# Minibinder design against a Chloroflexota C_GCAxxG_C_C family protein

The target is a C_GCAxxG_C_C family protein from Chloroflexota.

Target sequence: MEKSLKAKKRFEETDFSCSQSVFSTLAPDLGMDEENALKIASAFGGGMSRHGEVCGAVTGALMSLGLEFGSASPDNEEKIRIASQKLMHQFKERNGSLLCRELLGYHLIVPEEREKAKESSVFNKVCPLLVKDATELAVKILNKS

Starting binder: NPLSPDEQLRENAIAAFHNQREAVRIAAQSGLPSDREAARDAYRRFSREEDKVPLEVDPYRGQ

Predicted starting complex, target first:
């Protein structure tokens, strides 16, 4: 099964956030176990803990790129910067924005907005597609040679 | 060739989804409340069109 479909199914079939679904799907092949990937990604759902900031699918993809292209050396960051900028640019071109509040049309930190988002089914209709898209973009970048 | 009824429903949902993504882009660029409302309207249209598509040919819910 393609990683993008696996991440989408994981988001649809569990209570994992967008970020957990993307990162936990990609991380094992990149040298990090699933449990630690889930823990690390847990703060990034709802555009960083419901703050409507960067979409969790994007942050989960960025964490995955970090495992492959990142460096523990502070002066060796060119590969991860280029990969990250490419992911963010392509995601924004495809989806119109990077921000959860803009992508969904609801600001989830406001309780009434979150209830409206639930009633509209936007978490069931839009978020899975964002998870699939971010994972697909990340995989293409990871597989480039 | 004319599209079958199911193929037409699938194409309608695809078009509605692309319109919704474009409405999101417009609202993100403008910041205007009217554009945000238009994006919510585009989502409602996408949701209605996608609900009509049989699961077997739904590009967004199928495997």
């Amino acid at each position: 099964m393609e990683k993008s479909l696996k991440a989408k199914k994981r988001f649809e079939e569990t209570d994992f956030s967008c970020s957990q679904s993307v990162f936990s799907t990609l991380a094992p092949d990149l040298g990090m176990d699933e449990e630690n990937a889930l823990k690390i990604a847990s703060a990034f759902g709802g555009g960083m803990s419901r703050h409507g900031e960067v979409c969790g699918a994007v942050t989960g993809a960025l964490m995955s790129l970090g495992l492959e292209f990142g460096s523990a050396s502070p002066d060796n960051e060119e590969k991860i910067r280029i990969a990250s900028q490419k992911l963010m640019h392509q995601f924004k071109e495809r989806n119109g924005s990077l921000l959860c509040r803009e992508l969904l049309g609801y600001h989830l930190i406001v309780p009434e907005e979150r209830e409206k988002a639930k009633e509209s089914s936007v978490f069931n209709k839009v978020c899975p597609l964002l998870v699939k898209d971010a994972t697909e973009l990340a995989v293409k970048i990871l597989n480039k040679s | 060739n004319p599209l079958s009824p199911d193929e037409q429903l699938r194409e309608n949902a695809i078009a509605a989804f692309h319109n919704q993504r474009e409405a999101v882009r417009i609202a993100a660029q403008s910041g205007l409340p009217s554009d945000r409302e238009a994006a919510r309207d585009a989502y409602r249209r996408f949701s209605r069109e996608e609900d009509k598509v049989p699961l077997e040919v739904d590009p967004y819910r199928g495997q």

All structures and outcomes here are computed predictions, not measurements, and real binding may differ.

## The binder's C-terminal loop

Step 1 is P59->Y, and the predicted call is much worse. The binder's P59 has no steady contact with the target, yet with tyrosine there the binder cannot be placed reliably. No lost contact accounts for this. Proline restricts the backbone, so the loop's shape may be involved. The starting design stays.

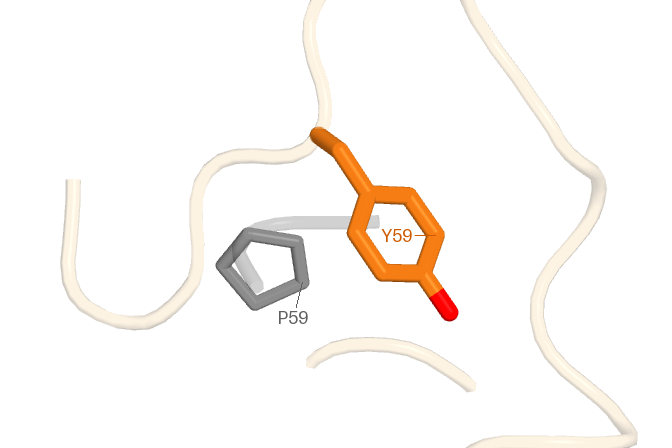
P59->Y overlaid on the earlier pose, with the old side chain gray and the new one orange; target residues, blue in these close-ups, are too distant to appear. Here and below, any dashes link polar atoms that lie close in one sampled model; a bond that most other predictions lack is treated as absent in the text.

In step 2, the predicted outcome of V53->T is a gain in binding. Neither side chain touches the target consistently, and the differences appear elsewhere. The binder's R21 trades a hydrogen bond to the target's N95 for bonds to the backbone of N95 and L103, and the binder's F46 replaces Y43 against the target's K125. Threonine is similar in shape to valine but polar, and may settle the loop differently, though the contacts give no direct explanation. T53 is carried forward.

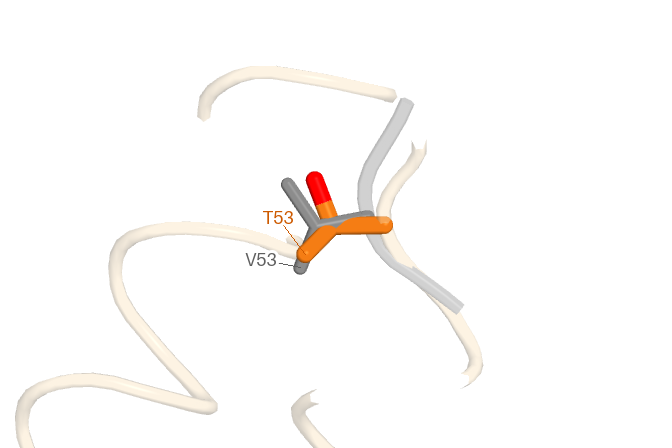
V53->T, with no target residue near enough to show.

Step 3, Y60->F, is predicted to be unfavorable. The binder's Y60 hydrogen-bonds to the target's N95 and packs against L129 and D133. Phenylalanine keeps L129 and makes a backbone hydrogen bond to the target's K8, but loses N95 and D133, while the shifts seen in step 2 reverse. The hydroxyl probably helps position the ring in this design, so Y60 stays.

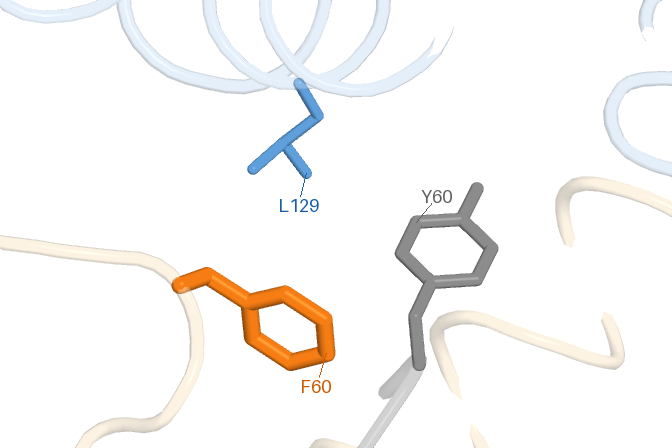
Y60->F beside the target's L129, with the old binder overlaid on the new pose.

## The two helices

Step 4 combines R21->K, R40->F and E50->N, and predicted affinity stands far below that of the best design so far. The binder's R21 had bonded to the backbone of the target's N95 and L103. Its R40 had bonded to the backbone of G105, lain against Y106 and formed a salt bridge with E113, while its E50 had paired with K125. Lysine offers fewer hydrogen-bond donors than arginine, and the other replacements remove charges. The variant has no dependable pose and is dropped, with no way to apportion the blame.

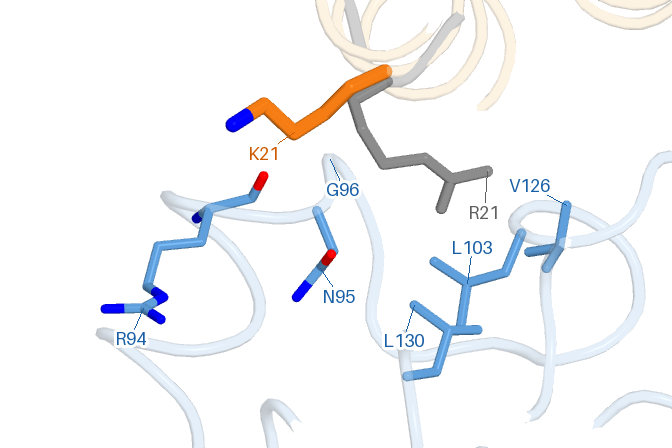
R21->K overlaid on the earlier pose, near the target's R94, N95, G96 and L103.

In step 5, the variant with Y43->F, D51->K and D58->Y is a far weaker predicted binder than the best design so far. The binder's Y43 had hydrogen-bonded to the target's backbone at S120, S121 and V122, which a phenylalanine side chain cannot do. Its D51 and D58 had formed salt bridges with the target's K125 and K132, respectively, and both acids are now gone. Any of these losses could explain why no clear binding arrangement emerges. None of the substitutions is kept.

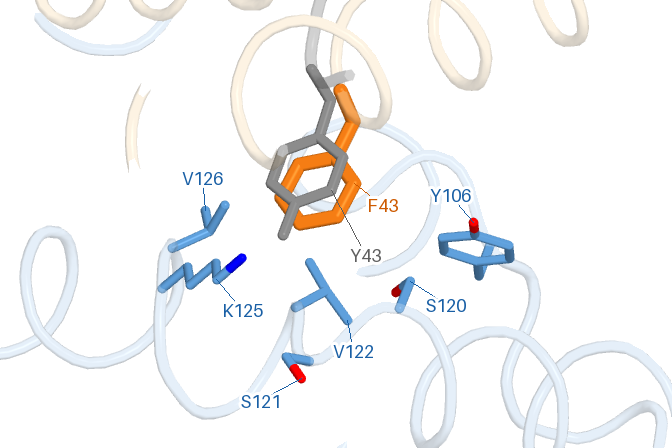
Y43->F among the target's S120, S121, V122, K125 and V126.

Step 6, F17->G, is expected to weaken the complex greatly. The binder's F17 rests on the target's L129, and without it the placement becomes uncertain. Glycine removes that hydrophobic contact and also tends to destabilize helices, so both the interface and helix 1 may suffer. F17 stays.

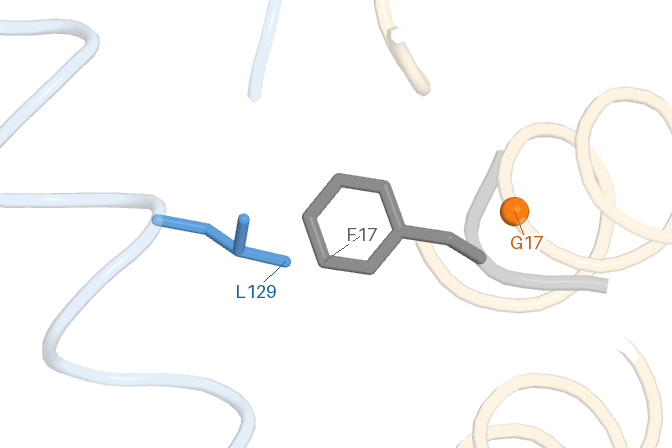
F17->G next to the target's L129.

Step 7 takes D51->K alone, and the predicted call is much worse. The salt bridge from the binder's D51 to the target's K125 gives way to a likely repulsion between lysines, and no reliable pose remains. This reversal is enough to cause a loss like that of step 5, though it does not show that the other substitutions there are harmless. D51 stays.

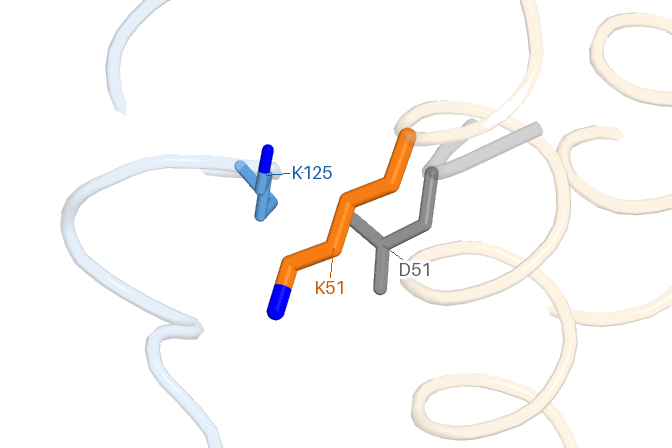
D51->K next to the target's K125.

## The loop beside the target's L129

In step 8, the predicted outcome of Y60->L is a large loss of binding. Leucine still touches the target's L129, but gives up tyrosine's hydrogen bond to N95 and its packing on D133. The binder's R21 also loses its bonds to the target's backbone, bonding to N95 as it did at the start, and E50 loses its salt bridge to K125. Since phenylalanine costs less in the same design, a broad aromatic ring appears to matter beyond simple hydrophobicity. Y60 is retained.

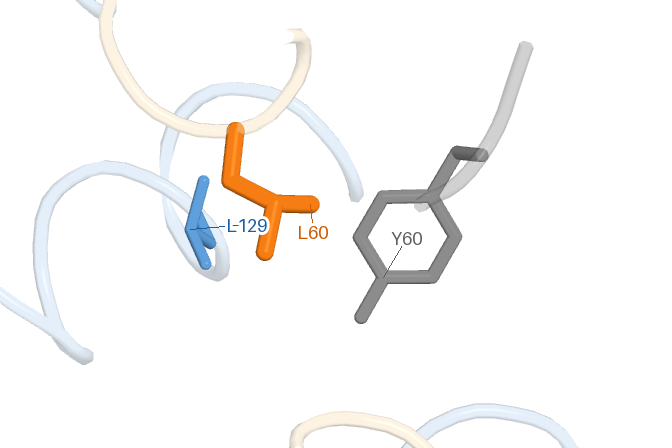
Y60->L beside the target's L129, with the old binder overlaid on the new pose.

Step 9 returns to P59->Y, now with T53 present, and it is predicted to be favorable. In this design the binder's P59 already lies against the target's L129, and tyrosine keeps that contact with a larger surface. The binder's Y43 regains the target's K125, and R21 swaps its backbone bonds for the earlier bond to N95. Only position 53 distinguishes this from step 1, which suggests that T53 places the loop where a ring at 59 is useful. Y59 is carried forward.

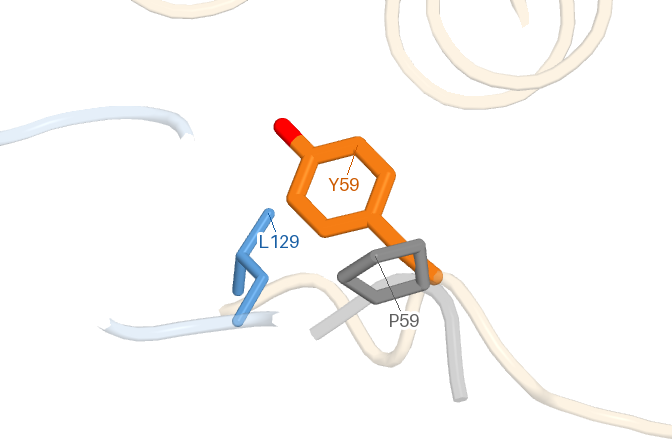
P59->Y against the target's L129.

## Around the target's R94 to Y106

Step 10 brings R25->A, F46->V and Y60->E, and predicted affinity falls far below that of the best design so far. The binder's R25 had bonded to the backbone of the target's E93 and packed on G96, while its F46 only grazed K125 and L129. Its Y60 had covered R94, N95, L129 and D133, with a hydrogen bond to N95. Alanine lacks arginine's reach, and glutamate replaces a ring with a negative charge near the target's D133. These are plausible but unseparated causes for the lack of a trustworthy pose, and the variant is dropped.

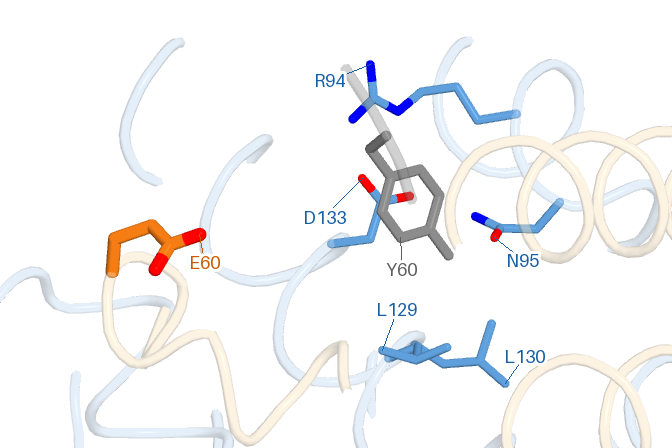
Y60->E overlaid on the earlier pose, near the target's R94, N95, L129 and D133.

In step 11, the variant with V24->I, R40->K and F46->Y is expected to bind far more weakly than the best design so far. The binder's V24 had fitted against the target's G96 and L103, R40 had engaged the G105 backbone and Y106, and F46 lay at the edge of the interface. Each substitution is conservative, yet together they leave the binder's position unresolved. Isoleucine may crowd a close fit, or lysine may poorly mimic arginine's flat, hydrogen-bonding tip. The set is discarded.

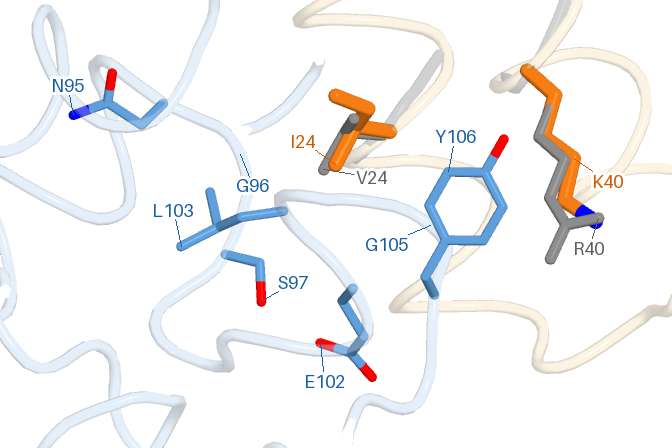
V24->I and R40->K overlaid on the earlier pose, near the target's G96, L103, G105 and Y106.

Step 12, with R21->E, R25->H and Q63->Y, is expected to weaken the complex severely. The binder's R21 had hydrogen-bonded to the target's N95, R25 to the backbone of E93, and Q63 had leaned on R94. Glutamate cannot donate hydrogen bonds as arginine does, and histidine is shorter, so helix 1 may lose its polar anchors. With no credible pose and all the substitutions made together, this remains an inference. None is kept.

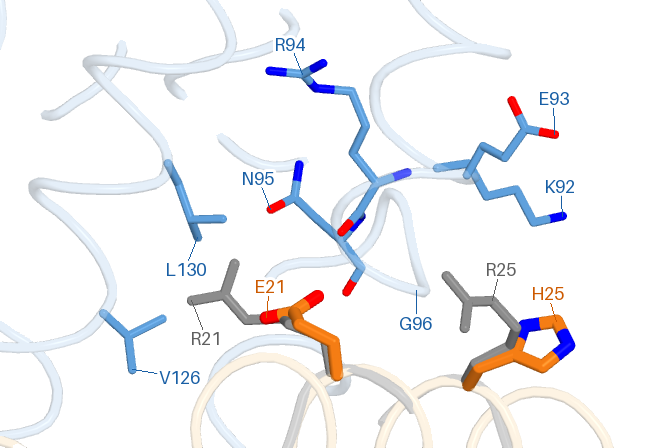
R21->E and R25->H overlaid on the earlier pose, near the target's E93, R94, N95 and G96.

Step 13 repeats Y60->F, now beside Y59, and the predicted call is worse. Phenylalanine stays against the target's R94 and D133 but loses the hydrogen bond to N95 and the packing on N95 and L129. As in step 3, removing only the hydroxyl seems to seat the ring less well. Y60 stays.

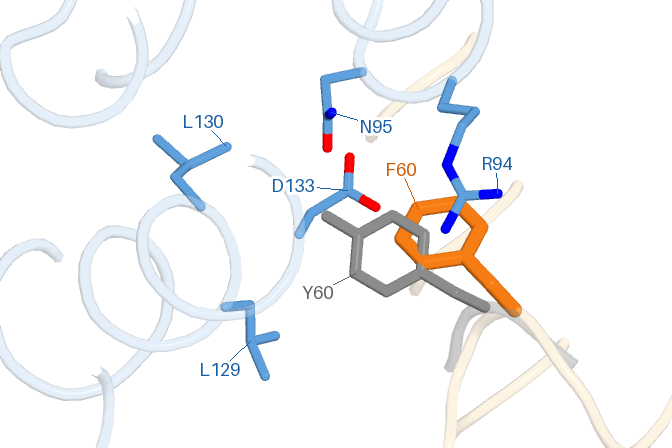
Y60->F near the target's R94, N95, L129 and D133.

In step 14, the predicted outcome of Q20->F, R44->E and Y60->F together is a gain in binding. The binder's Q20 only brushed the target's L103, whereas F20 packs against V126. R44 had no steady contact, and E44 just reaches the target's S120. F60 lies on L129 and D133 without tyrosine's contacts to R94 and N95, and the binder's R21 moves its hydrogen bond from N95 to the backbone of R94.

Because Y60->F alone is unfavorable, the gain probably depends on one or both of its companions. The new hydrophobic contact at V126 is an appealing explanation, but Q20->F is never tried by itself. All three substitutions are carried forward.

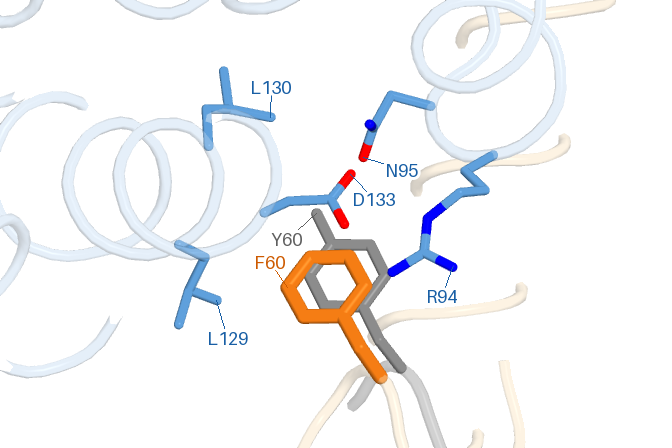
Y60->F with the target's R94, N95, L129, L130 and D133.

Step 15, combining F17->L, V24->K and R40->L, is predicted to be strongly unfavorable. The binder's F17 and V24 had made hydrophobic contacts with the target's L129 and L103, respectively, and R40 had engaged G105, Y106 and E113. The substitutions shrink the side chain at 17, put a charge against a leucine at 24, and remove the hydrogen-bonding, salt-bridging group at 40. Each could contribute to the absence of a settled pose, and the variant is dropped.

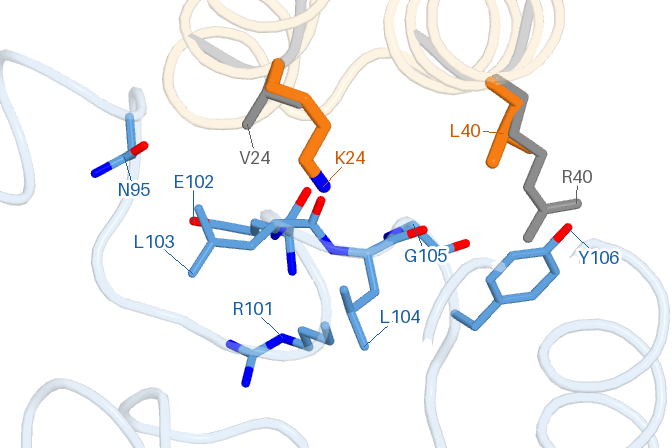
V24->K and R40->L overlaid on the earlier pose, near the target's L103, G105 and Y106.

## Polar contacts at the target's R94 and K125

After R21->T in step 16, predicted affinity stands below that of the best design so far. Threonine still packs on the target's N95 but loses arginine's hydrogen bond to the R94 backbone, presumably because it is too short. The binder's E56 gains a salt bridge to the target's K8, and F60 picks up R94 and N95, but these apparently do not compensate. R21 stays.

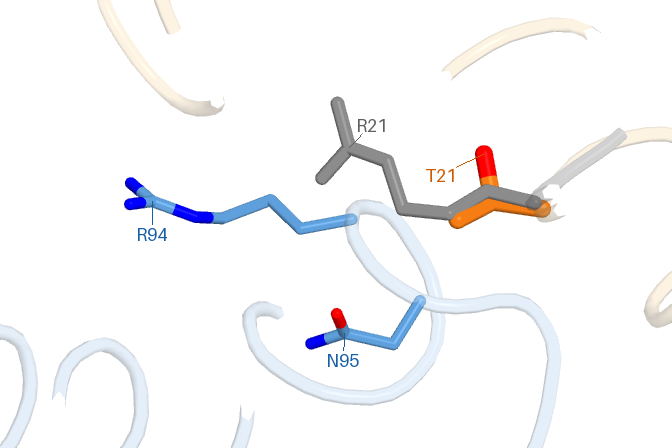
R21->T beside the target's R94 and N95.

In step 17, the D51->N variant is a weaker predicted binder than the best design so far. The salt bridge to the target's K125 becomes a hydrogen bond, and the binder's S47 loses its backbone hydrogen bond to the same lysine. Asparagine has nearly the shape of aspartate, so the charge is the likely difference. Together with step 7, this ranks acidic above neutral and neutral above basic. D51 stays.

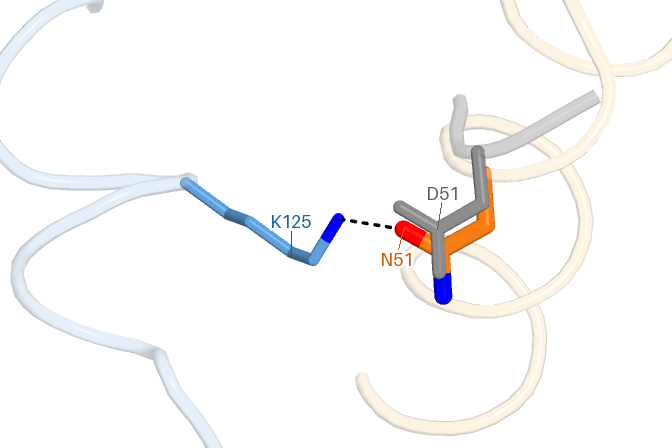
D51->N beside the target's K125.

## What the target wants from a binder

The best design overall comes from step 14 and carries Q20->F, R44->E, V53->T, P59->Y and Y60->F. Its interface is modelled with confidence, and it is predicted to bind far better than the starting design.

Final binder: NPLSPDEQLRENAIAAFHNFREAVRIAAQSGLPSDREAARDAYERFSREEDKTPLEVDYFRGQ

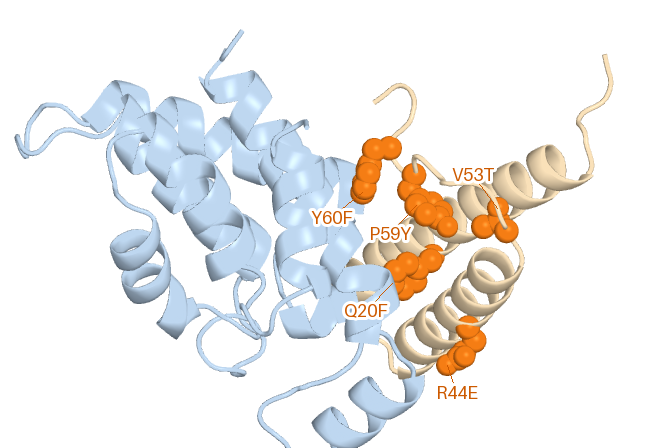
The final complex, with the target pale blue, the binder pale orange and the side chains that differ from the start shown as orange spheres.

The predictions favor aromatic cover over the target's V126 and L129, supplied by the binder's F17, F20, Y59 and F60. Tyrosine at 59 helps only with T53 present, so loop substitutions are best judged in context. At 60, tyrosine beats phenylalanine in both direct comparisons, and restoring it in the final design is untested.

Around that patch, the predictions favor negative charge facing the target's K125, from the binder's D51 and probably E50. They also favor long hydrogen-bond donors that reach the target's backbone: R21 to R94, R25 to E93, R40 to G105 and Y43 to S120 through V122. The binder's R40 also pairs with the target's E113, and V24 gives a compact hydrophobic fit against L103. Of these positions, only 21 and 51 are tested singly, so the case for the others rests on contacts and combined substitutions.

The predictions argue against glycine at binder position 17, a short side chain such as threonine at 21, a neutral or positive residue at 51 and leucine at 60. They also urge caution in changing several contact residues at once, even conservatively.